Biochemist: The target is a GAF domain-containing protein from Paracoccus liaowanqingii: MVARGSCCRMDRQEMSARAAVVSKILKHREALQPLLASVCDQARHRFGVPSAMVNLIDDHRQVTVAGSGHVLDVIPRQRSFCNTTIRSDMPLIVEDASEHAAFKDNPLVTGPPYIRFYAGVPLLFMREVRLGALCICDQKRRHFSRGDIAELEELADQVISGIAHAQFPSFLR

The starting design is a 69-residue minibinder: DITLEEYIEIAADEFMKYLKREFGHLSPEVYQEKREEFKEFARKLLEENGLEFNDENIDFIMVRFMLSQ

The two are predicted to dock like this:
Amino acid sequence: MVARGSCCRMDRQEMSARAAVVSKILKHREALQPLLASVCDQARHRFGVPSAMVNLIDDHRQVTVAGSGHVLDVIPRQRSFCNTTIRSDMPLIVEDASEHAAFKDNPLVTGPPYIRFYAGVPLLFMREVRLGALCICDQKRRHFSRGDIAELEELADQVISGIAHAQFPSFLR
Amino acid sequence: DITLEEYIEIAADEFMKYLKREFGHLSPEVYQEKREEFKEFARKLLEENGLEFNDENIDFIMVRFMLSQ
């Protein structure tokens, strides 16, 4: 069956699924702060790093929705380590960004804050919508074991579940 | 070559997998109610927008349904 009238097909073309969810989360992010800040504090304490963040990626930017320690607020998507993380369902582990082909020339590596270590877990919403990442960063290189990755993944699960429950609370009780 | 109703059922099955994974404590009655709400929403969205019956559009329908809640 052929759709009638092009005026009835506007919504899908105006915003990607990821961008729509990110926009809703950012609009209502105050309610998320207790949970997300707590997860970021836990990550920072557990791994002894100066920075933990929940970063969301819209069409143009990385936006830090919550964090602990040294955090970035908003940066262009092109500078974002988390933008690379969301390309797959797998964690991205960069033990020394100054030696990594994808990141060695990144302004966040060659200048302040001089990132060396990055570990990011994609925040998978529903099936395939990767909203952003829970990440930790350090100015020192670090080894990050499979056990460390598993612990960061558990924290990322808390972030995603918290977002889902905060955005859709009483309708699903 | 699948029908509208077949596609809606596939999408509803995917949505129910998500609900059970993320909201695993809900009663069977709530799951069934949400399944029927999802199917009606999906039918309207597909008919009004003429969307192709592919896997990517299942994600789109699911996201739009959740945002409407």

How does it sit?

Structural biologist: Every structure and binding verdict here is computed, not measured. The binder's first and third helices meet the target loop carrying Met126 and Arg127. The third also lies against the target helix bearing Val21 and Lys24, while binder Glu22 and Phe23 reach the target's C-terminal region.

Biochemist: Binder Ile58, in the third helix, rests against target Arg127. Is I58Q favourable or unfavourable for binding?

Structural biologist: Unfavourable, by prediction, so the starting design remains the parent sequence. No reliable pose emerges. Polar glutamine may be a poorer partner for the hydrocarbon part of that arginine.

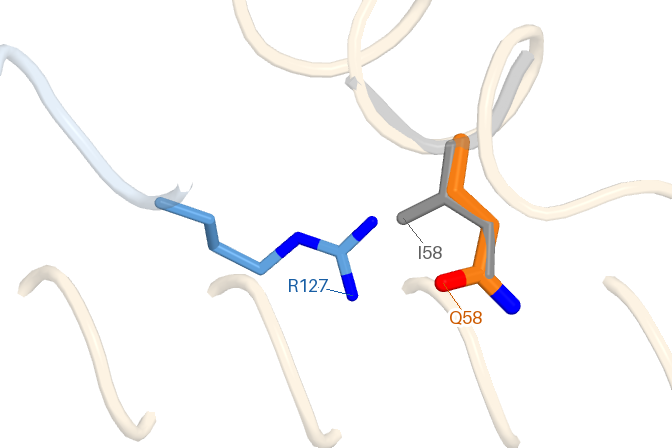
I58Q overlaid on the earlier pose beside target Arg127, with the old side chain gray, the new one orange and target residues blue. Only one of the repeated predictions is pictured each time, with dashes for its possible hydrogen bonds; the text goes by what most predictions agree on, which may be fewer bonds.

Biochemist: In the same helix, Leu67 touches target Ala20 and Lys24. Suppose someone swaps in L67Y. Is that an upgrade?

Structural biologist: Yes, a large predicted upgrade, and it becomes the parent sequence. Tyrosine leaves target Ala20, keeps Lys24, and adds Phe168 and Gln167, hydrogen bonding to the latter. Its longer, hydroxyl-tipped side chain probably helps by bridging two target helices. Other contacts adjust too, with binder Phe23 gaining target Phe168.

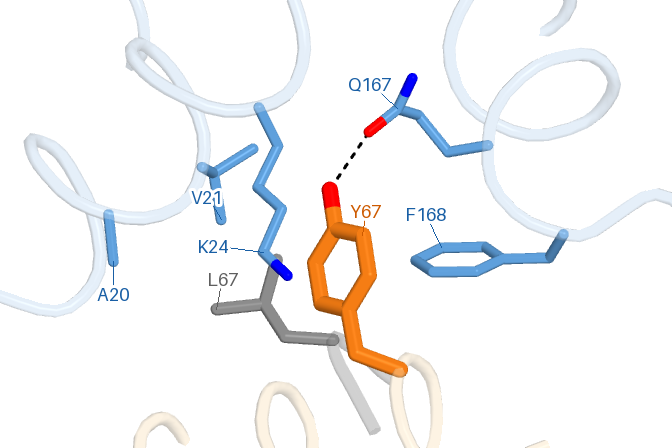
L67Y with target Ala20, Val21, Lys24, Gln167 and Phe168.

Biochemist: Binder Glu22, in the first helix, contacts target Ala164, hydrogen bonds to Ser161 and has a backbone hydrogen bond with His165. What does E22D do to binding?

Structural biologist: It is predicted to impair binding severely, and the variant cannot be placed with confidence. Aspartate keeps the charge but is one carbon shorter, so reach probably matters.

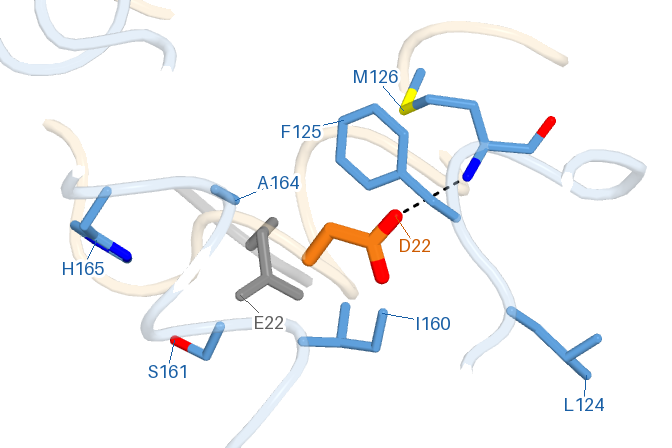
E22D near target Ser161, Ala164 and His165.

Biochemist: Arg64, in the binder's third helix, has no consistent target contact. Relative to the parent sequence, would R64L raise or lower binding?

Structural biologist: Lower it, most likely, and by a wide predicted margin. The pose becomes uncertain, and the parent's contacts don't explain why.

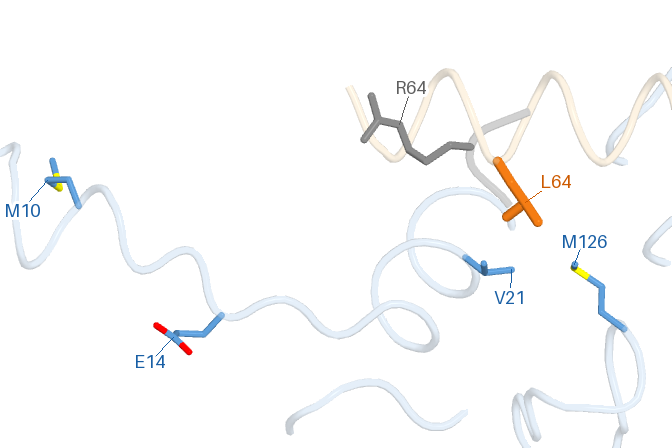
R64L with target Met10, Glu14, Val21 and Met126.

Biochemist: Nearby, binder Met66 nestles among target Met126, Phe168 and Phe171. Would the M66F variant bind less well than the parent sequence?

Structural biologist: Yes, far less well in the predictions, with no dependable pose. A rigid ring may not fit where flexible methionine does.

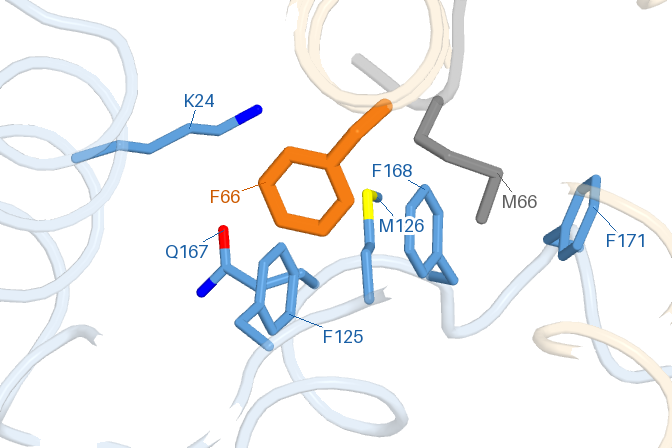
M66F among target Met126, Phe168 and Phe171.

Biochemist: Leu19, in the binder's first helix, leans on target Phe171. Is this a worse binder after L19F?

Structural biologist: Yes, it is expected to bind much worse. Its placement is unresolved, but the larger side chain could crowd the target's ring.

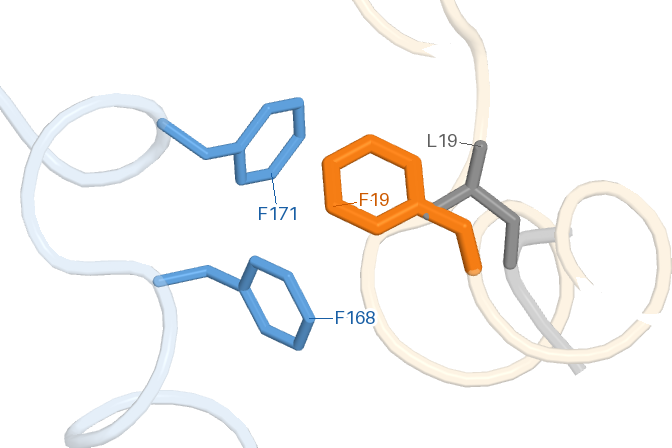
L19F beside target Phe168 and Phe171.

Biochemist: Binder Asp59, in the third helix, forms a salt bridge with target Arg127, touches Val129 and lies near the like-charged Glu128. Is D59H favourable or unfavourable?

Structural biologist: Strongly unfavourable, as modelled, and no clear binding mode appears. Losing the salt bridge probably costs more than easing the repulsion returns.

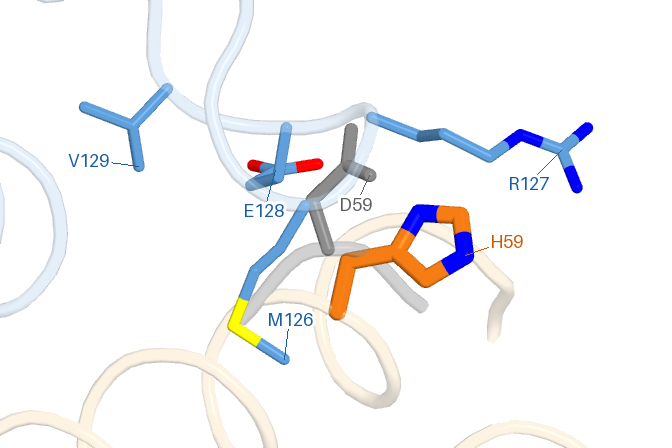
D59H with target Met126, Arg127, Glu128 and Val129.

Biochemist: Leu26, in a binder loop, now contacts target Phe171. Would swapping in L26V be an upgrade?

Structural biologist: No, a predicted downgrade, so the parent sequence still carries only L67Y. Valine touches target Leu172 instead, and binder Tyr67 picks up target Val21. Those gains apparently don't make up for leaving Phe171.

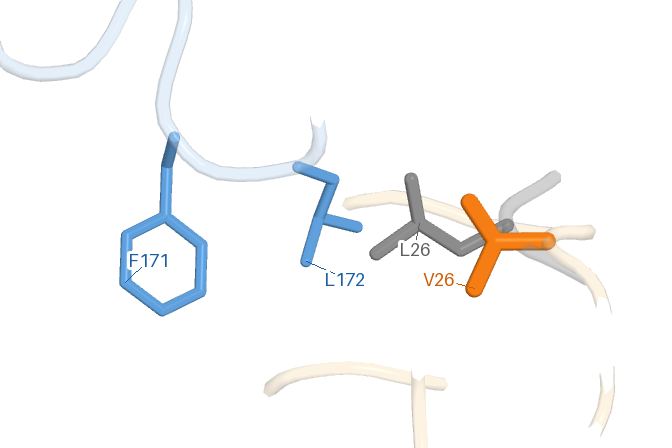
L26V beside target Phe171 and Leu172.

Biochemist: Phe60, in the binder's third helix, makes no lasting contact with the target. Explain what F60L does to binding.

Structural biologist: It enhances predicted binding and joins L67Y in the parent sequence. Leucine meets target Met15, and binder Glu22 gains another hydrogen bond to target His165. The smaller side chain may let the binder settle more snugly.

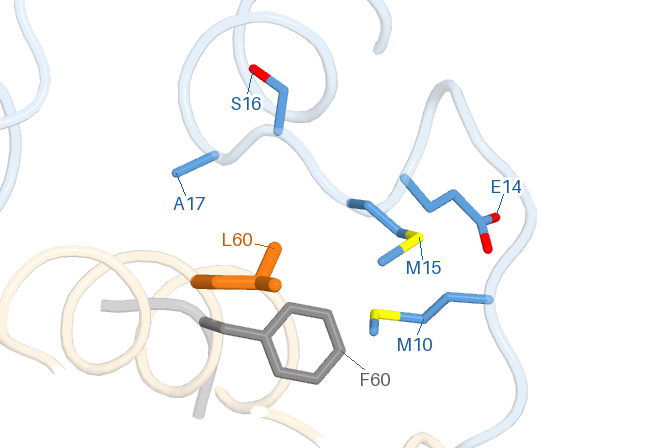
F60L near target Met10, Met15 and Ala17.

Biochemist: Binder Phe23, just past the first helix, sits against target Ala164, His165, Phe168, Phe171 and Leu172. Would you expect F23G to raise or lower binding?

Structural biologist: Lower it sharply, according to the prediction, which offers no trustworthy pose. Glycine presumably empties this largely hydrophobic pocket and loosens the binder's loop.

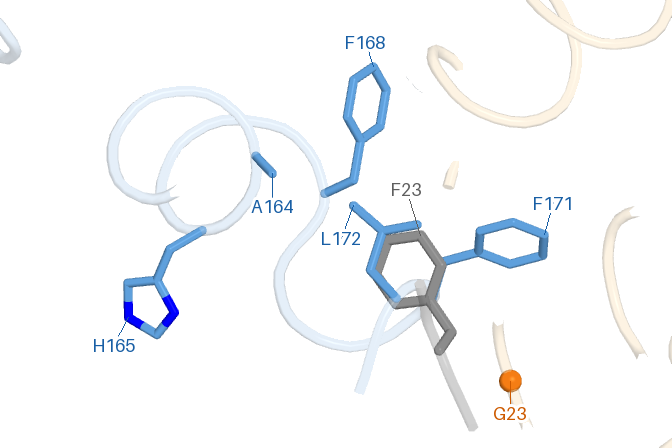
F23G with target Ala164, His165, Phe168, Phe171 and Leu172.

Biochemist: Back to binder Met66, against target Met126, Phe168 and Phe171. Would the M66L variant bind less well than the parent sequence?

Structural biologist: Yes, computed binding is far weaker. Leucine keeps only Phe168. Binder Tyr67 also loses its hydrogen bond to target Gln167, and binder Glu22 its added one to target His165. With phenylalanine also faring badly, methionine's slender, flexible shape seems to matter beyond its hydrophobicity.

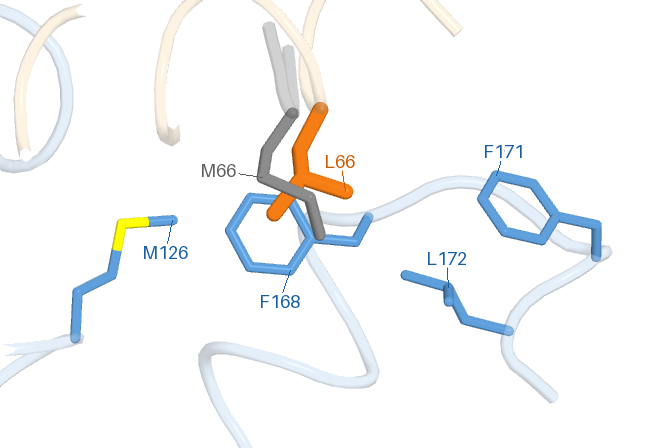
M66L among target Met126, Phe168, Phe171 and Leu172.

Biochemist: Lys34, in the binder's second helix, lies against target Phe171. Is the binder worse after K34Y?

Structural biologist: Yes, much worse by prediction, with no settled pose. Lysine's chain can bend along an aromatic face, whereas tyrosine may be too bulky here.

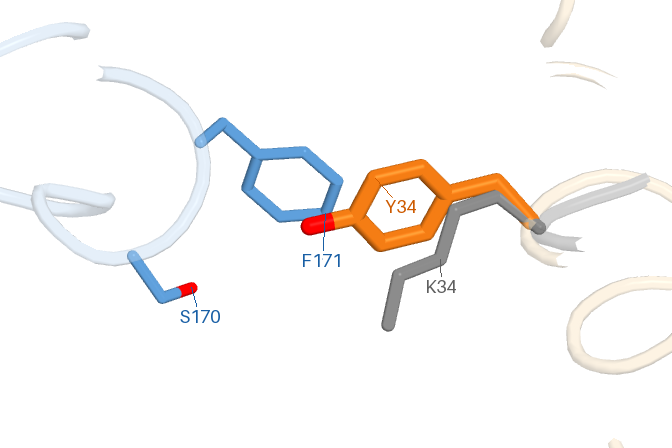
K34Y overlaid on the earlier pose beside target Ser170 and Phe171.

Biochemist: Binder Asp59 still pairs with target Arg127 and touches Val129. State whether D59M is favourable or unfavourable.

Structural biologist: Highly unfavourable in the predictions, and the pose is again unreliable. Neither histidine nor methionine supplies a negative charge, which suggests that the salt bridge is what counts.

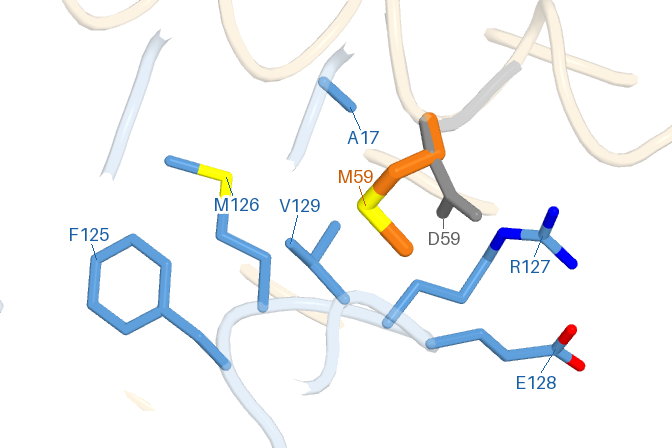
D59M overlaid on the earlier pose near target Arg127, Glu128 and Val129.

Biochemist: Binder Phe23 still fills the pocket lined by target Ala164, His165, Phe168, Phe171 and Leu172. Suppose someone tries F23Y. An upgrade?

Structural biologist: No, a steep predicted downgrade, without a convincing pose. The added hydroxyl may clash or be buried without a partner. Together with the glycine round, this suggests a close fit around phenylalanine.

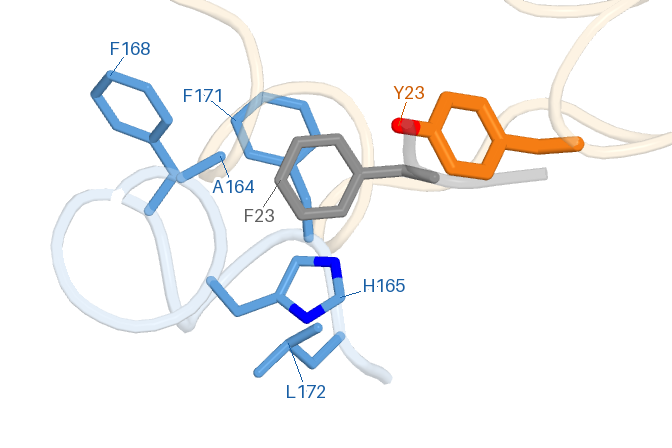
F23Y overlaid on the earlier pose among target Ala164, His165, Phe168, Phe171 and Leu172.

Biochemist: Binder Ile58 remains against target Arg127. What does I58D do to binding?

Structural biologist: It impairs modelled binding and is not kept. Despite its complementary charge, aspartate finds no stable partner, and the binder shifts. Its Glu14 loses packing with target Arg127, its Asp55 and Arg21 lose backbone hydrogen bonds with that loop, and Arg21 ends up near the like-charged Arg127. Binder Leu60 and Met62 gain contacts with target Glu128. As with glutamine, the likely problem is lost nonpolar packing.

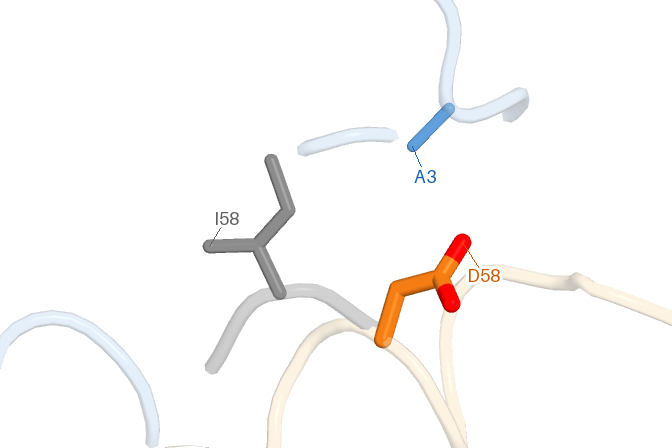
I58D with the old binder overlaid on the new pose and target Ala3 drawn.

Biochemist: Which design comes out best overall?

Structural biologist: The one carrying F60L and L67Y: DITLEEYIEIAADEFMKYLKREFGHLSPEVYQEKREEFKEFARKLLEENGLEFNDENIDLIMVRFMYSQ

It is predicted to bind far better than the start, with a confidently modelled interface. That includes the target's N-terminal loop, where binder Asn49 hydrogen bonds to the backbone of Cys8 and Met10, and binder Leu45, Leu51 and Arg64 gather around that methionine.

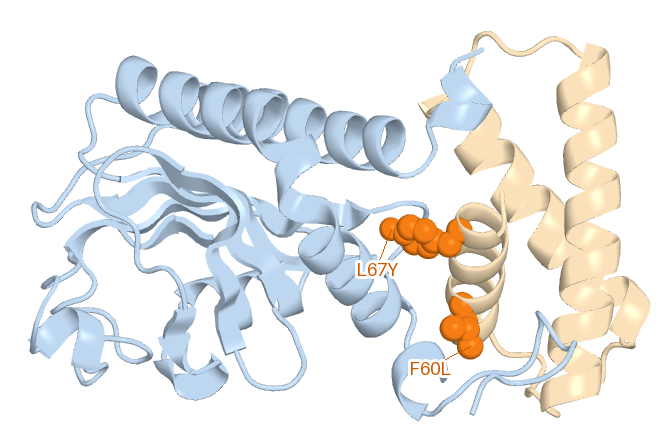
The final complex, with the target pale blue, the binder pale orange and the side chains from F60L and L67Y as orange spheres.

Biochemist: So what does this target want from a binder?

Structural biologist: The predictions favour closely fitted packing around target Phe168 and Phe171, supplied by the binder's aromatic Phe23, flexible Met66 and Lys34, and aliphatic Leu19 and Leu26. At target Arg127, they favour a negative charge at binder position 59 beside a nonpolar side chain at 58. Elsewhere on the binder, they prefer glutamate's reach at 22, a helix-bridging tyrosine at 67, and leucine over phenylalanine at 60.

They argue against rings at binder positions 19, 34 and 66, shorter side chains at 22, 23, 26 and 66, a hydroxyl at 23, polarity at 58, and losing the charge at 59. They also favour keeping binder Arg64: even a residue with no evident contact can be costly to replace.